Researcher: The surface this nanobody covers is a largely hydrophobic helical patch, bordered by loops, on a putative anti-sigma-B factor antagonist from Legionella.

The target sequence is: MANFKPDNQITFATAETCRRRLVDFIKTNHEPEVVVDLSEVNHCDSAGLALLIEAQRLCRQLHKRCQIINIPPLVHALAEFCGLEKIVVS

The starting nanobody is: QVQLVESGGGLVQAGGSLRLSCAASGFTSPILAMHWYRQAPGKEREWVAAILSRSGRTHYADSVKGRFTISRDNAKNTVYLQMNSLKPEDTAVYYCNVQVLRPGLSHINYWGQGTQVTVSA

Modelled complex:
């Protein structure tokens, strides 16, 4: 099972490149579950949160489970502030 | 003017305990989380523990889980790290870190000067 692993930033500056990689990974991966590993992320903003939501949405459209793992506390804190923790944690 | 003042470091024998404190002042933007990091000589700074401001939920690095407890006193705007069952490998400078909200749901970090913890065998 291969994991999708973003670089240290999921921000406006990096989101388009990261999005293209993510969409390609989800569409070309034939596994019933997609795992997004945030272990290297040390900076996130609203574009990063939007990307995680898009991953969940695309996986649902393709009848795949989406799991986001190794969520750093900095991402938990942002998601919590916005009321988005259920989406990120689930 | 933002200030973070750590205290409580010192020399302790293995198996002992220490309690670190970090007093935070001068913040005008919302605090998202307060963290402890540590850096041993010749190593990269590593994250140790966090407490989220809204929920109070805590997170710990695997190496300290079950031994360290992060807590806070909102009235004093102070975060604590209770360190029990200390090991020589816990020897490091411990840094307080405050994650503060920025526009666009971004964040910045403020760092304290650090407090030395030394655990003798």

Modeller: Numbering runs sequentially along each chain, without an antibody scheme. All structures and binding effects here are computed, and only experiments could confirm them.

Researcher: What does L52→D/L105→I do to the nanobody? In CDR2, L52 lies against target H76, A77 and E80. In CDR3, L105 touches target S46, F81 and C82.

Modeller: Predicted binding is much weaker, with no reliable placement on the target. Aspartate near target E80 may be repelled, though isoleucine's different branching could also contribute.

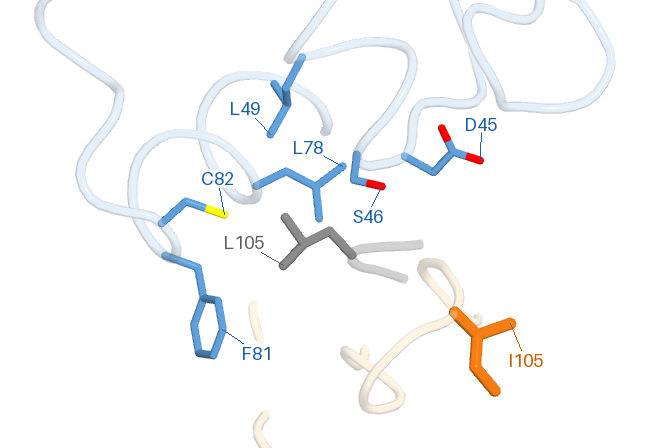
L105→I overlaid on the baseline pose near target S46, F81 and C82, with the old side chain gray, the new one orange and target residues blue. Dashes in these pictures mark polar contacts in a single prediction; some don't hold up in repeat predictions, and the text doesn't count them.

Researcher: And R54→K/L105→F? R54 in CDR2 rests on target E80 and hydrogen-bonds to its backbone, while L105 meets target S46, F81 and C82.

Modeller: Predicted binding is about the same, so the baseline stays. K54 touches target E80 without the hydrogen bond, F105 keeps leucine's partners, and binder L32 loses target L78. Preserving charge and hydrophobicity may be enough to break even.

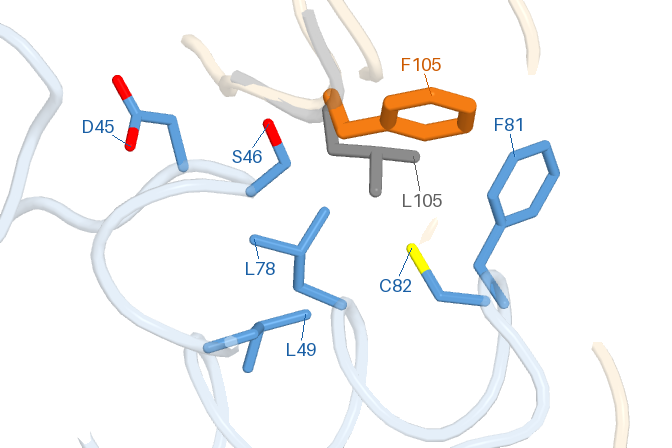
L105→F beside target S46, F81 and C82.

Researcher: What about A33→L/A50→K? A33 in CDR1 just grazes target A77, and A50 in CDR2 sits against target P73.

Modeller: The pair weakens predicted binding and leaves the pose uncertain. A long, charged lysine probably fits poorly against proline, but its effect cannot be separated from leucine's.

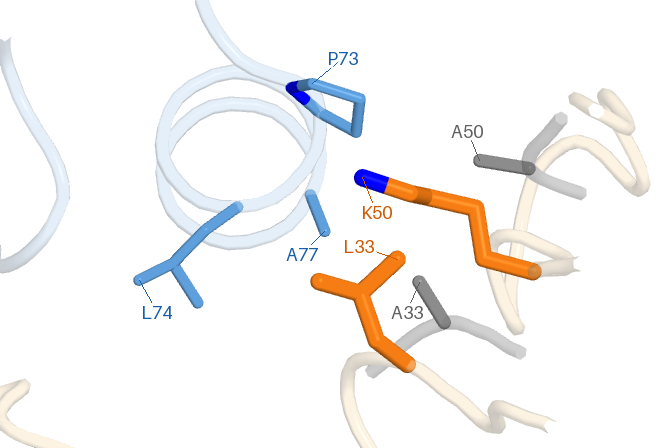
A33→L/A50→K near target P73, L74 and A77.

Researcher: How does A33→M/R54→D fare? These replace the light touch on target A77 and arginine's hold on target E80.

Modeller: Much weaker binding is predicted, with no dependable pose. Reversing the charge beside target E80 is a plausible cause, although methionine may share responsibility.

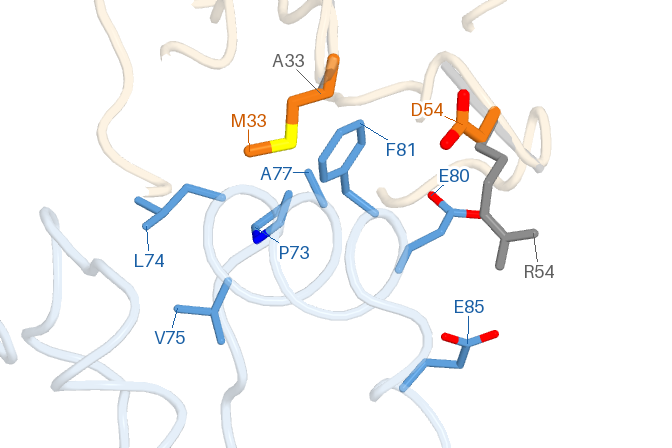
A33→M/R54→D overlaid on the baseline pose near target A77, E80 and F81.

Researcher: What happens with H59→W? This CDR2 histidine contacts target P73 and H76.

Modeller: Predicted binding is stronger, making this the baseline. W59 keeps the same partners, while framework W47 loses target P73. The broader indole ring probably covers the proline and histidine better.

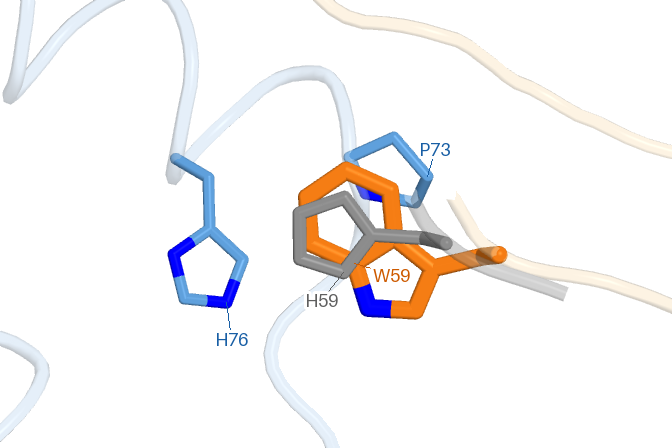
H59→W against target P73 and H76.

Researcher: And G104→L/L105→F? The backbone of G104 in CDR3 hydrogen-bonds with target S46, and L105 touches target S46, F81 and C82.

Modeller: Predicted binding hardly changes, and neither mutation is kept. L104 preserves the backbone bonding and reaches target F12. F105 loses target F81, which binder L32 picks up. Gains and losses may cancel.

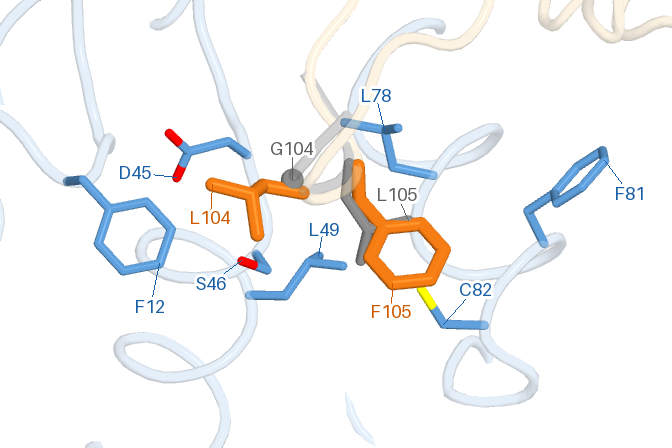
G104→L/L105→F near target F12, S46 and F81.

Researcher: What about P30→Y/G104→Y? P30 in CDR1 leans on target F81, while G104 offers only its backbone to target S46.

Modeller: The model predicts stronger binding, and both tyrosines join the baseline. Y30 stays on target F81, and Y104 reaches target F12 with its backbone bonding intact. Aromatic rings plausibly suit these phenylalanines, but neither mutation earns the credit alone.

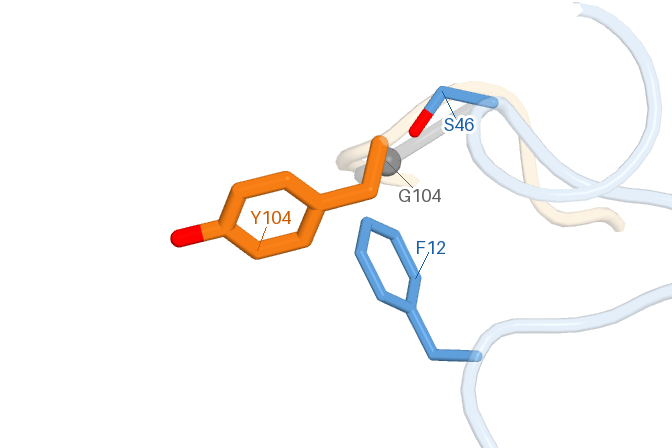
G104→Y with target F12 and S46.

Researcher: How does L32→I/Y104→G turn out? L32 in CDR1 now nestles against target A77 and L78, and Y104 engages target F12 and S46.

Modeller: Predicted binding becomes much weaker, and no trustworthy pose emerges. Glycine has no side chain to offer target F12, and isoleucine's branch near the backbone may fit the helix poorly.

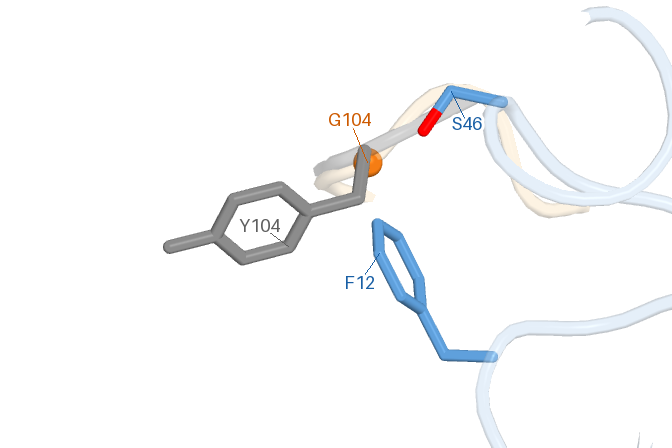
Y104→G beside target F12 and S46.

Researcher: What does A33→I/H107→Q do? A33 has no lasting target contact, and H107 in CDR3 touches target H43 and L74.

Modeller: Binding is predicted to be stronger, so both enter the baseline. I33 meets target L74 and A77, while Q107 keeps target L74 and hydrogen-bonds to the backbone of target C44. Binder R54 gains contact with target E80, and binder R57 bonds to target H76. Meanwhile, binder H35 and L52 lose target P73, and binder Q99 loses target L74. The new hydrophobic packing and polar anchoring may both help.

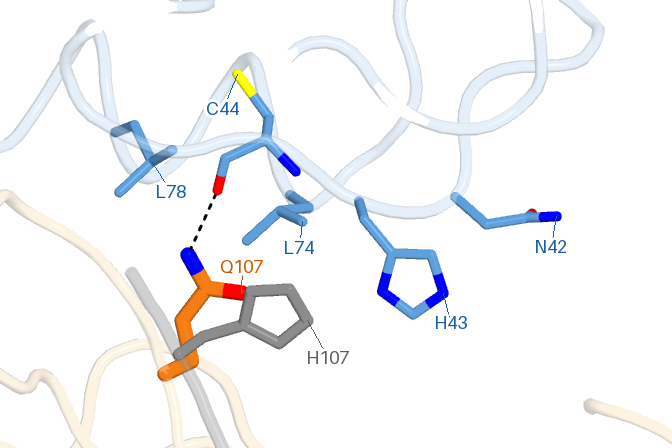
H107→Q near target H43, C44 and L74.

Researcher: And R57→T/Y104→G? R57 in CDR2 has that hydrogen bond to target H76, and Y104 contacts target F12 and S46.

Modeller: This design has weaker predicted binding. T57 makes no consistent contact, and G104 keeps the bonding to target S46 but gives up F12. Both replacements seem too short to reach the lost partners.

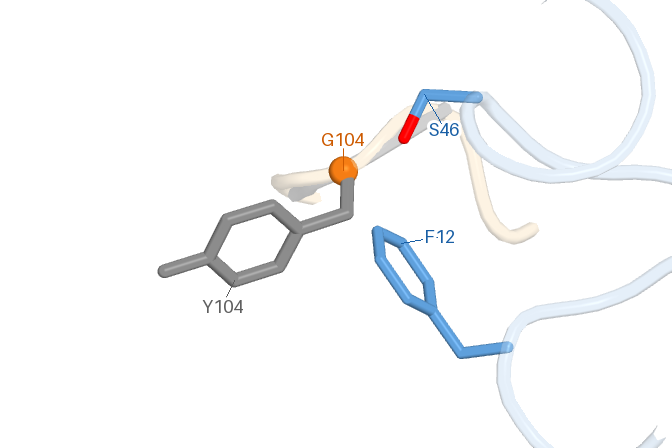
Y104→G with target F12 and S46.

Researcher: What about Q107→L? The glutamine bonds to the backbone of target C44 and touches L74.

Modeller: Predicted binding is far weaker. Leucine still touches target L74, but its side chain cannot hydrogen-bond. Binder L52 and R57 also lose target H76, while binder L32 gains F81. This single mutation suggests that the amide helps seat the whole interface.

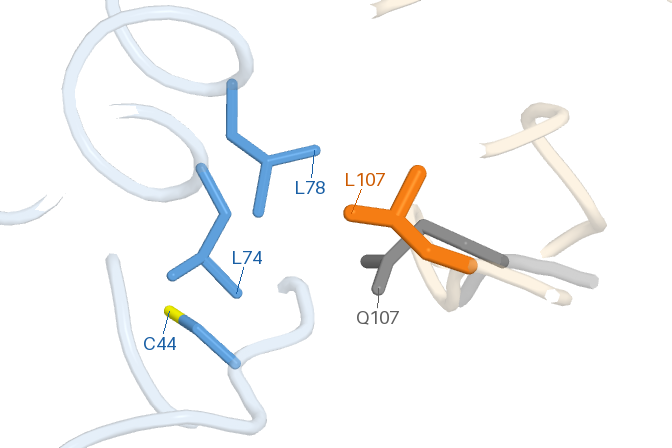
Q107→L near target C44, L74 and L78.

Researcher: How does L32→F/L52→Y fare? L32 lies on target A77 and L78, and L52 on target H76 and A77.

Modeller: Much weaker binding is predicted, and the nanobody shifts. F32 has no stable contact, while Y52 touches target A77 and E80 and bonds to the A77 backbone. Binder I31 takes over target F81 from Y30, binder P103 bonds with target S46, and binder R54 and S55 lose target E80. The rings may be too bulky for the original seating.

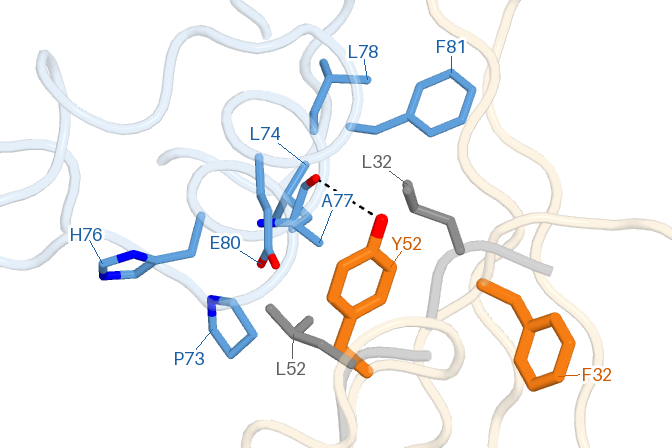
L32→F/L52→Y near target H76, A77, L78 and E80.

Researcher: And L32→F alone, replacing the leucine against target A77 and L78?

Modeller: On its own it makes predicted binding much weaker. F32 keeps those partners and adds target F81, but binder L52 and R57 lose target H76, and binder R54 loses E80. The extra bulk probably pries CDR2 away, so an added contact need not mean a better fit.

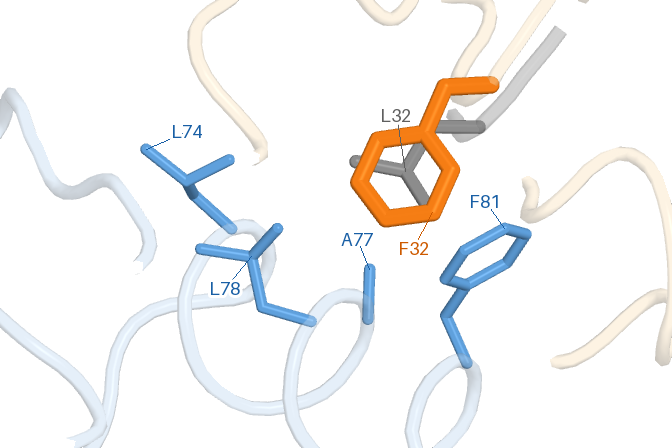
L32→F beside target A77, L78 and F81.

Researcher: What happens with L105→Y? The leucine now touches target D45, S46, F81 and C82.

Modeller: Predicted binding is weaker. Tyrosine has the same partners, so the contacts do not explain it. Since the F105 designs hold level, the hydroxyl may be the difficulty, though those carry other mutations.

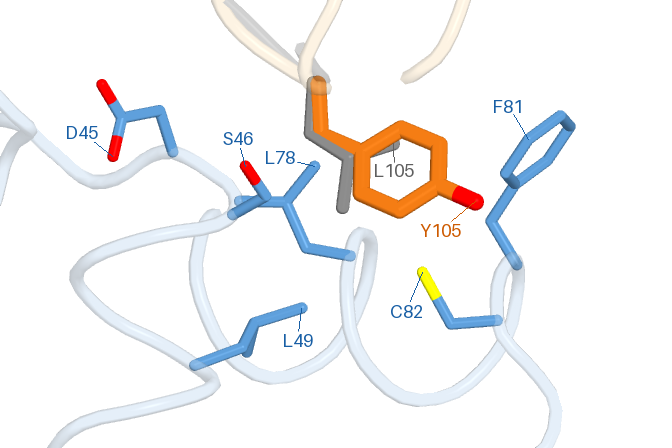
L105→Y among target D45, S46, F81 and C82.

Researcher: And Y104→G/Q107→H? Y104 engages target F12 and S46, and Q107 engages target C44 and L74.

Modeller: Together they leave predicted binding far weaker. G104 holds target S46 but loses F12, and H107 touches target H43 and L74 without the bond to C44. CDR3 probably suffers from losing aromatic packing and a polar anchor at once.

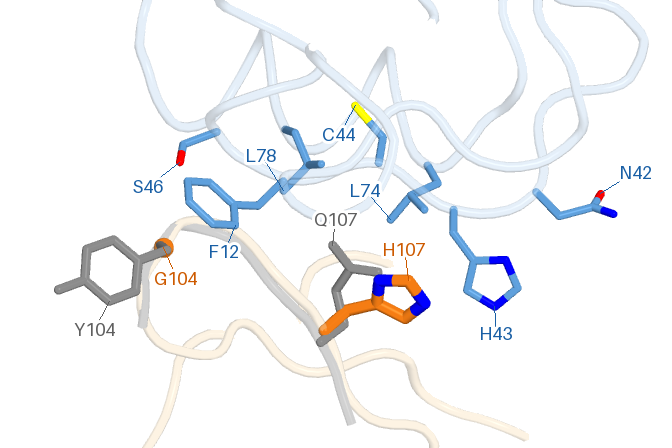
Y104→G/Q107→H near target F12, H43, C44 and S46.

Researcher: What about Y30→L/R57→F? Y30 rests on target F81, and R57 hydrogen-bonds to target H76.

Modeller: Weaker binding is expected. L30 still meets target F81, F57 touches target H76 without bonding, and binder R54 loses target E80. Either the missing tyrosine ring or the lost hydrogen bond could be responsible.

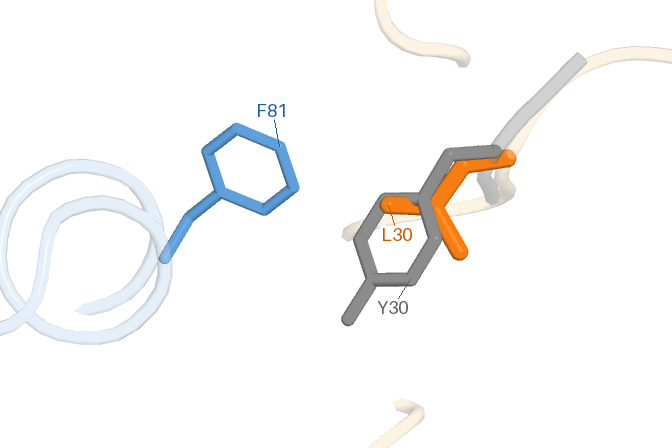
Y30→L beside target F81.

Researcher: How does W59→H/Q107→H turn out? W59 covers target P73 and H76, and Q107 contacts target C44 and L74.

Modeller: Predicted binding is much weaker. H59 keeps its partners with a smaller ring, H107 trades the bond to target C44 for contact with H43, and binder R57 loses its bond to target H76. That fits the separate evidence favoring tryptophan at 59 and glutamine at 107.

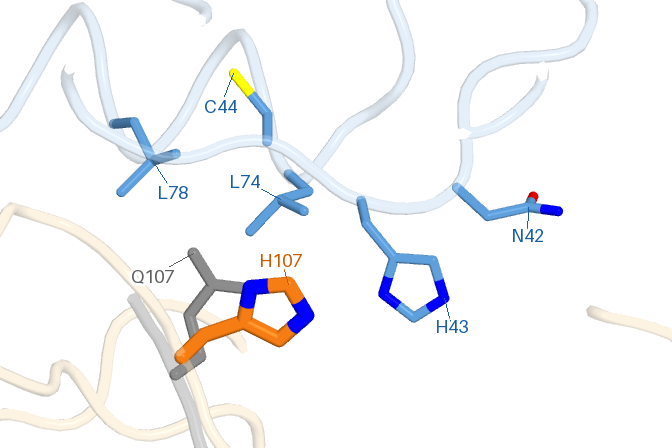
Q107→H near target H43, C44 and L74.

Researcher: Which design is best overall?

Modeller: The baseline carrying P30→Y/A33→I/H59→W/G104→Y/H107→Q, with a confidently modelled interface and much stronger predicted binding than the start.

Its sequence is: QVQLVESGGGLVQAGGSLRLSCAASGFTSYILIMHWYRQAPGKEREWVAAILSRSGRTWYADSVKGRFTISRDNAKNTVYLQMNSLKPEDTAVYYCNVQVLRPYLSQINYWGQGTQVTVSA

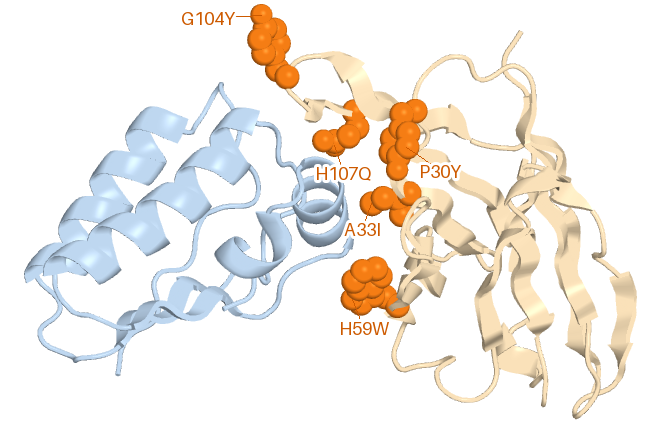
The final complex, with the target pale blue, the binder pale orange and side chains that differ from the start as orange spheres.

Researcher: So what does this target want from a binder?

Modeller: The predictions favor close-fitting hydrophobic side chains along the target's helical face from P73 to C82, with hydrogen bonds around it. Single mutations give the clearest support: binder W59 over target P73 and H76, Q107 bonding to the C44 backbone, L32 against A77 and L78, and L105 beside F81 and C82.

Paired mutations suggest binder Y30 on target F81, I33 on L74 and A77, and Y104 on F12, with its backbone bonded to S46. They also favor keeping binder A50 small, L52 aliphatic, R54 positive near target E80, and R57 bonded to target H76.

The predictions argue against phenylalanine at binder position 32, tyrosine at 105 and leucine at 107. Less certainly, they disfavor glycine at 104, lysine against target P73 and acidic side chains near target E80.